Engineer: The target is a peptidase A2 domain-containing protein from the candidate division Zixibacteria, possibly just one domain of it: MPKKLIIPYVSEQSNVFKKIKRPKLKLSIYSKYLKCWISIEDILADTGADISILPKSLGILMVGNYKNGKRYRITGLLPETATNMYLHKLSVRLADRKFKTTFAISNSNDIPPTLGRVGGLDNLDIQYKRGQKIVIHW

The starting binder is a nanobody: QVQLQESGGGLVQPGGSLRLSCIASGRISEIDINGWFRQVPGKERTFVSGIRLKFPSPYYVNSVKGRFTISRDRAKNTVYLQMNSLKPEDTAVYYCAAILDPIFPLYWGQGTQVTVSS

In silico complex, binder last:
Amino acid sequence: MPKKLIIPYVSEQSNVFKKIKRPKLKLSIYSKYLKCWISIEDILADTGADISILPKSLGILMVGNYKNGKRYRITGLLPETATNMYLHKLSVRLADRKFKTTFAISNSNDIPPTLGRVGGLDNLDIQYKRGQKIVIHW
Amino acid sequence: QVQLQESGGGLVQPGGSLRLSCIASGRISEIDINGWFRQVPGKERTFVSGIRLKFPSPYYVNSVKGRFTISRDRAKNTVYLQMNSLKPEDTAVYYCAAILDPIFPLYWGQGTQVTVSS
């Protein structure tokens, strides 16, 4: 029987808009460093991101020495905003589904934790409902 | 170089509440994550909750989600763990911890006992 998950968007402040709703997921990640599952409640579901991303502090929480991952340079909207990332394959849980996906761990805390396309969202059938909720089928 | 001091533990009945505090001193500007761990005698310390200090975003082990709330008072360099709906299985020594940028020492407080019993 196919499973279905309905996730209301989360209201947040916006620099350009007074208030905006964003598609945020609750995702559990297995920390290799702490040897436990850690639930993160504000993972951005971002179809515009090729790869999943963790800010530095979450990366440290998940793997400790995150710089021992394969180095990868990710360019932002403007070329001068490029940052170094370090790739780590981590076990994740979305509701009752476990899978492994690669996270790029940033050298900066200025980026939100994100579930991107490759190895992440592309494994799921996702409906974005009029800026109010996402519906995930698997 | 970072000192952590916990307080707020004690004896409480099931269903009760406690608020733990952790005051950080020393080279605290380098702390990325403040967190809480707990330890039952004979077992390893296990993660309970954490918070990013620059951009507060809480994290919880699944067994305490909805019952525990981590928060920060930046002015006092203090992190709190509000523990509601306490259960006997929450009985443990609770430790405050800090992870520093860019090096990964996990600094620990001395611990505070939480006992949930009738």

How does it sit?

Analyst: Every structure and change in binding here is a computational prediction, with nothing measured. Numbering runs sequentially along each chain, without an antibody scheme.

The binder's CDR1 rests on target Ser57 and Leu61. In CDR2, Tyr59 lies against target Ile40 and Leu58, while Arg52 reaches target Pro55 and Asn109. CDR3 meets target Lys56 and Ile60. The framework takes part too: Phe47 covers target Leu34, Cys36 and Ile38, and Tyr60 pairs backbones with target Ser39.

Engineer: The first trial changes binder Ser57 to Asp and Asp101 to Leu. The serine hydrogen-bonds to target Asp42, and Asp101 forms a salt bridge with target Lys56. What happens?

Analyst: The predicted effect is negative, so the starting design remains the baseline. The variant has no reliable pose. Plausibly the new carboxylate repels target Asp42, while leucine cannot keep the salt bridge.

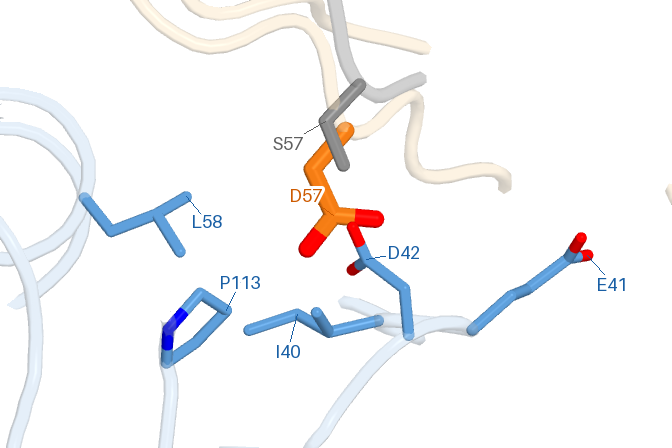
Binder Ser57 to Asp is overlaid on the earlier pose, with the old side chain gray, the new one orange, and target residues including Asp42 blue. Dashes in these pictures mark polar contacts in a single prediction; the text goes by what most predictions agree on, which may be fewer bonds.

Engineer: What about binder Tyr59 to Arg with Leu106 to Ile? The tyrosine touches target Ile40 and Leu58, and the leucine has no regular partner.

Analyst: That pair comes out behind in the prediction and cannot be placed with confidence. A charged side chain probably suits this hydrophobic patch less than a ring does, though the mutations are not separated.

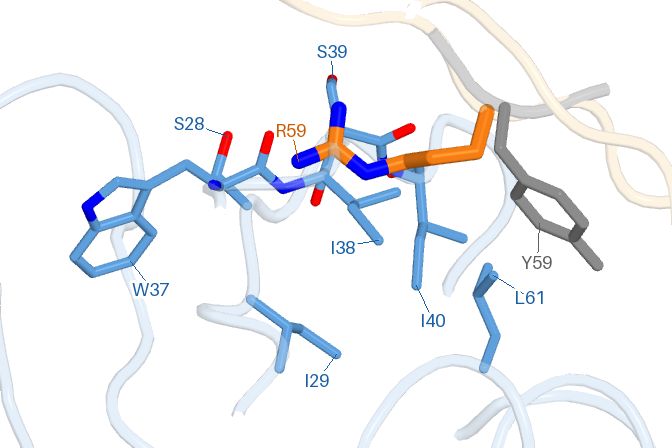
Binder Tyr59 to Arg is overlaid on the earlier pose near target Ile38, Ile40 and Leu61.

Engineer: Next are binder Pro58 to Thr and Ile99 to Leu. The proline makes no lasting contact, and the isoleucine only grazes target Leu61.

Analyst: This is predicted to be advantageous, and both mutations enter the baseline. Thr58 forms a backbone hydrogen bond with target Glu41, and Leu99 rests on target Ser57, although binder Ser57 loses its hydrogen bond to target Asp42. Proline lacks a backbone NH, so replacing it may extend the pairing along the target's strand. Leucine's shape could also contribute.

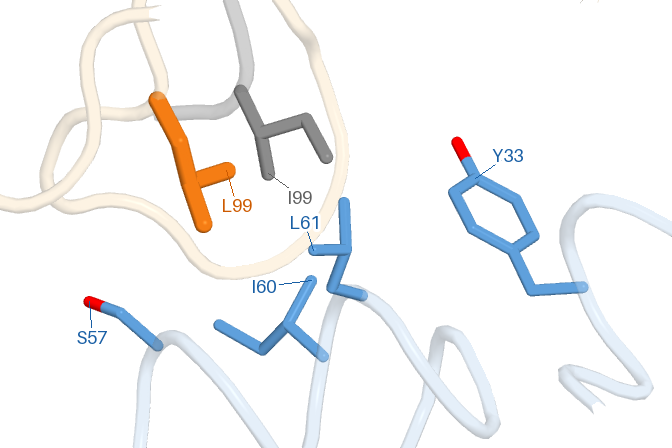
Binder Ile99 to Leu is shown with target Ser57, Ile60 and Leu61.

Engineer: In this baseline, binder Asp32 hydrogen-bonds to target Ser57 and touches Asn109. Binder Phe104 lies on target Gly64 and Asn65, its backbone bonding to target Tyr33. How do Asp32 to Ser and Phe104 to Ile fare?

Analyst: They are predicted to be tolerated, with no clear gain, and are not kept. Ser32 only brushes the aspartate's partners, while Ile104 meets target Ile60, Gly64 and Asn65. Neither original side chain seems essential.

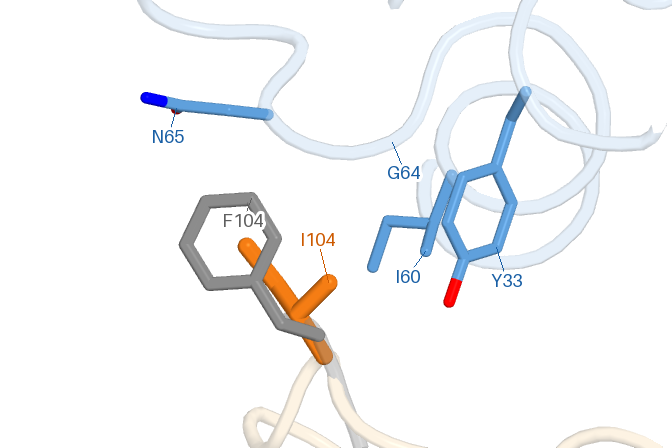
Binder Phe104 to Ile appears beside target Tyr33, Ile60, Gly64 and Asn65.

Engineer: And binder Thr58 to Tyr with Tyr59 to Asn? Thr58 pairs with target Glu41, and Tyr59 covers target Ile40 and Leu58.

Analyst: The prediction puts this behind the baseline, with no dependable pose. Tyrosine at 58 could still offer a backbone bond, so the likelier cost is swapping the ring at 59 for a small polar group.

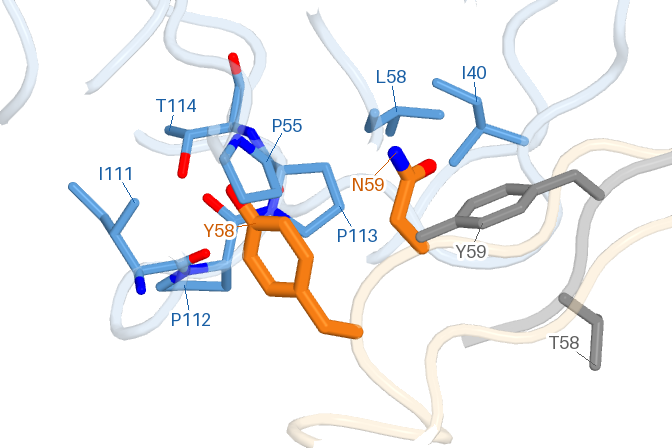
Binder Thr58 to Tyr and Tyr59 to Asn are overlaid on the earlier pose near target Ile40, Leu58 and Pro113.

Engineer: Another trial combines binder Phe55 to Arg with Phe104 to Ile. Phe55 leans on target Asn109 and Asp110, and Phe104 on target Gly64 and Asn65.

Analyst: The combination is predicted to be damaging, and its placement is uncertain. Since Ile104 is tolerated in another pairing, suspicion falls on position 55. The target loop may prefer a flat ring there, even though arginine could complement its Asp110.

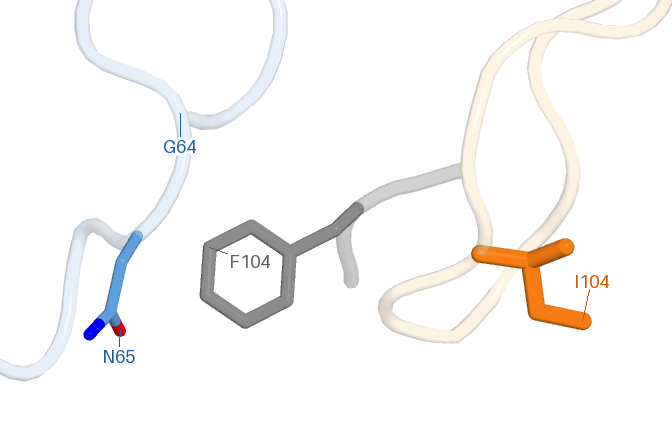
Binder Phe104 to Ile is drawn with target Gly64 and Asn65.

Engineer: What of binder Ile33 to Trp and Phe55 to Asn? Ile33 sits on target Ser57, and Phe55 on that same loop.

Analyst: Here the predicted effect is negative, and no trustworthy pose emerges. Tryptophan may be too bulky beside the target helix, or losing the ring at 55 may be the cost.

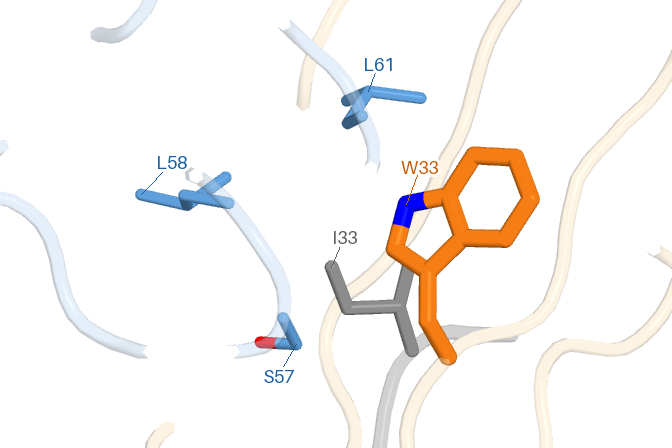
Binder Ile33 to Trp is shown near target Ser57, Leu58 and Leu61.

Engineer: Now take binder Arg52 to Glu and Ile103 to Arg. Arg52 touches target Pro55 and hydrogen-bonds to the backbone of target Asn109 and Ile111. Ile103 has no consistent contact.

Analyst: This variant comes out behind in the prediction, without a settled pose. Glutamate cannot donate arginine's hydrogen bonds, but the new charge in CDR3 could equally be responsible.

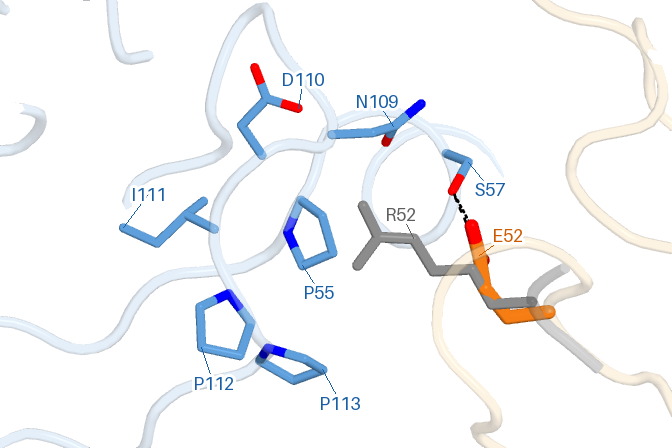
Binder Arg52 to Glu appears with target Pro55, Asn109 and Ile111.

Engineer: How about binder Lys54 to Arg and Phe104 to Thr? The lysine has no stable partner, while the phenylalanine meets target Tyr33, Gly64 and Asn65.

Analyst: The predicted effect is neutral, and the baseline stands. Neither new residue holds a target contact, which suggests that those of Phe104 add little.

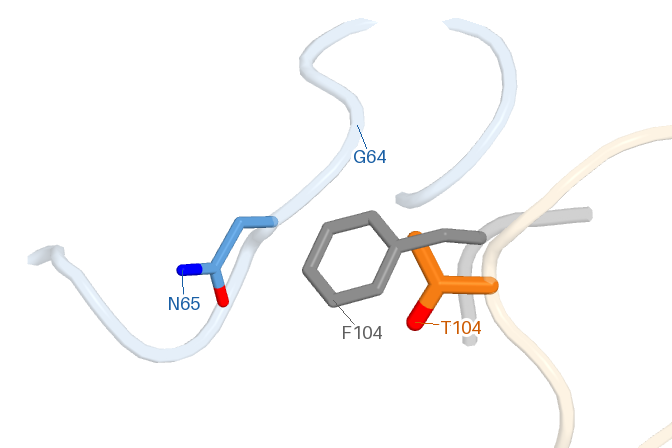
Binder Phe104 to Thr is shown beside target Gly64 and Asn65.

Engineer: In the binder's CDR1, Asp32 to Ser comes with Ile33 to Asn. Both old residues touch target Ser57, the aspartate with a hydrogen bond.

Analyst: The pair comes out ahead in the prediction and joins the baseline. Asn33 takes over hydrogen bonding to target Ser57, which Ser32 only skims. Binder Arg52 gains contact with target Leu58, and binder Phe55 with target Ile111 and Pro112. Moving the bond may let the nanobody settle more closely. The earlier neutral trial containing Ser32 hints that Asn33 matters, without isolating it.

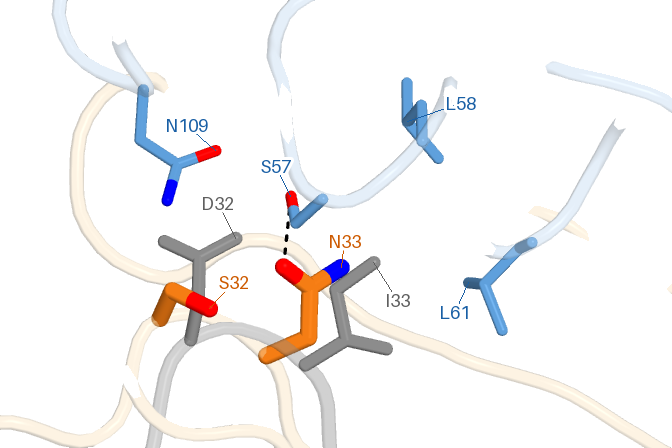
Binder Asp32 to Ser and Ile33 to Asn are drawn with target Ser57, Leu58, Leu61 and Asn109.

Engineer: Binder Tyr59 now contacts target Ile38, Ile40, Leu58 and Leu61, and binder Asp101 hydrogen-bonds to target Asn109. What follows from Tyr59 to Phe and Asp101 to Tyr?

Analyst: They are predicted to be severely damaging, leaving no credible pose. The ring at 59 survives, so the cause could be its missing hydroxyl, the exchange of a small acid for a large aromatic at 101, or both.

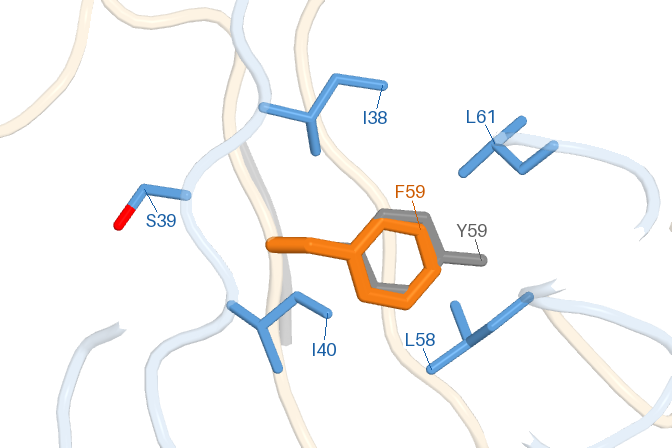
Binder Tyr59 to Phe is shown among target Ile38, Ile40, Leu58 and Leu61.

Engineer: Consider binder Arg52 to Glu with Ser57 to Ile. Arg52 touches target Pro55 and Leu58 and bonds to the backbone of Asn109 and Ile111. The serine lightly brushes target Ile40, Asp42 and Pro113.

Analyst: The predicted effect is strongly positive, making this the baseline. Ile57 settles against target Asp42 and Pro113, while Glu52 keeps only target Leu58. Binder Asn33, Phe37 and Phe47 gain contact with target Leu61, Leu34 and Cys36, respectively. Binder Phe55 leaves target Asp110, and binder Lys65 loses its hydrogen bond to target Ser39.

Isoleucine may fill space that serine leaves open, and arginine's bonds appear dispensable here. Because Glu52 also occurs in a losing pair, its own effect remains unclear.

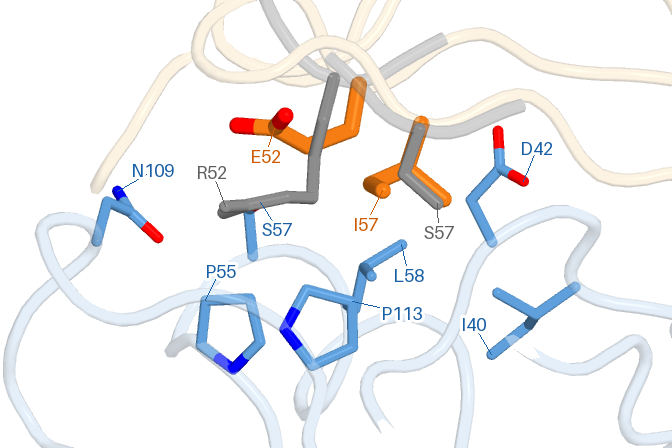
Binder Arg52 to Glu and Ser57 to Ile appear with target Asp42, Leu58 and Pro113.

Engineer: What about binder Ile57 to Trp and Tyr59 to Asp? Ile57 has those contacts with target Asp42 and Pro113, and Tyr59 occupies the patch around target Ile40 and Leu58.

Analyst: That design falls far behind in the prediction, and its pose is unresolved. Burying a carboxylate among hydrophobic residues is probably costly, and tryptophan may overfill the neighboring space.

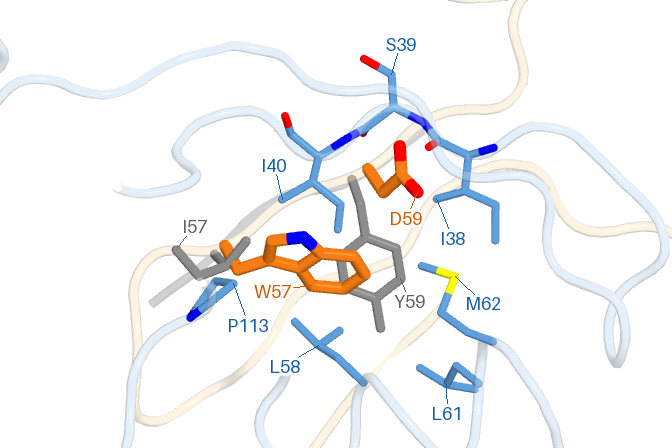
Binder Ile57 to Trp and Tyr59 to Asp are overlaid on the earlier pose near target Ile40, Leu58 and Pro113.

Engineer: Then there is binder Pro56 to Gly with Phe104 to Ile. The proline has no persistent contact, and Phe104 now rests on target Ile60.

Analyst: The result is about level in the prediction, so neither is retained. Neither new residue engages the target steadily, and binder Phe55 trades target Pro113 for Asp110. Both mutated positions seem peripheral.

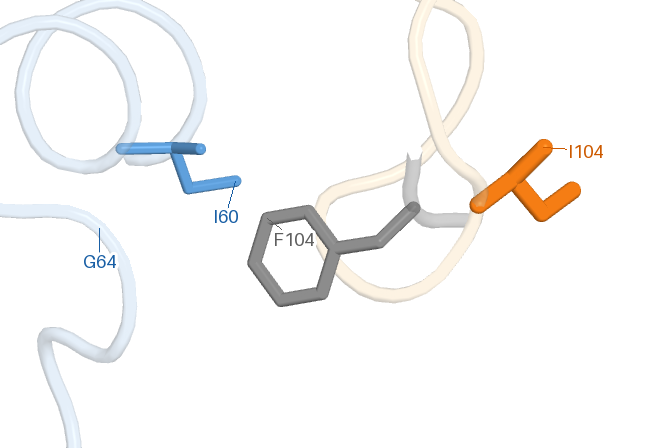
Binder Phe104 to Ile is shown near target Ile60 and Gly64.

Engineer: And binder Phe104 to Ile with Leu106 to Phe? Phe104 touches target Ile60, while Leu106 lacks a steady partner.

Analyst: These are predicted to be tolerated, leaving the baseline unchanged. Ile104 keeps target Ile60 and Phe106 reaches target Leu61. The contacts do not explain why the added packing brings no gain.

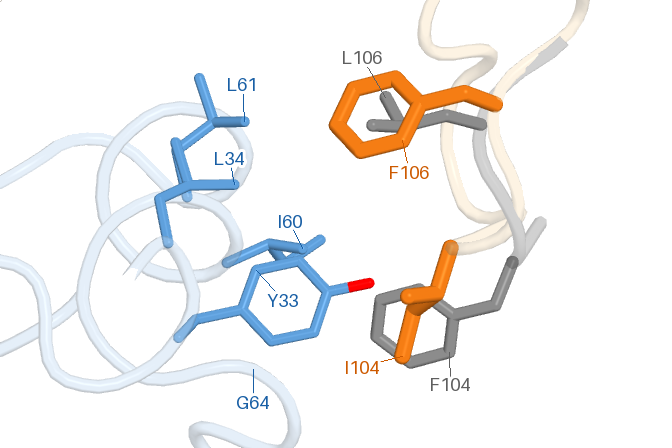
Binder Phe104 to Ile and Leu106 to Phe are drawn with target Leu34, Ile60 and Leu61.

Engineer: Which design is best overall?

Analyst: The predictions favor this one: QVQLQESGGGLVQPGGSLRLSCIASGRISEISNNGWFRQVPGKERTFVSGIELKFPITYYVNSVKGRFTISRDRAKNTVYLQMNSLKPEDTAVYYCAALLDPIFPLYWGQGTQVTVSS

It carries Asp32 to Ser, Ile33 to Asn, Arg52 to Glu, Ser57 to Ile, Pro58 to Thr and Ile99 to Leu. It comes out far ahead of the start in the prediction, with a confidently modelled interface.

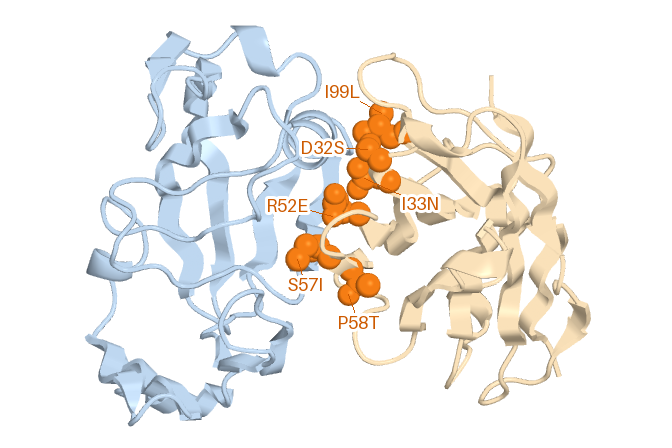
The final complex shows the target in pale blue and the binder in pale orange, with side chains that differ from the start as orange spheres.

Engineer: So what does this target want from a binder?

Analyst: The predictions favor backbone pairing along a target strand, with hydrophobic packing beside it. Binder Thr58, Tyr60 and Asn62 pair with target Glu41, Ser39 and Trp37, which argues against proline at 58. Binder Tyr59 covers target Ile38, Ile40, Leu58 and Leu61, with framework Phe37 and Phe47 on nearby Leu34.

Against the target's Ile111 to Pro113 loop, the favored binder has an aromatic at 55 and a medium-sized hydrophobic residue at 57. At the target helix, it offers Asn33 for hydrogen bonding, Leu99 for packing and Asp101 for a salt bridge to target Lys56. Binder position 104 is permissive.

Pairs that replace binder Tyr59, Phe55 or Asp101, or put tryptophan at 33 or 57, are all predicted to be damaging. Those are the changes to avoid, bearing in mind that every mutation here is judged alongside a partner.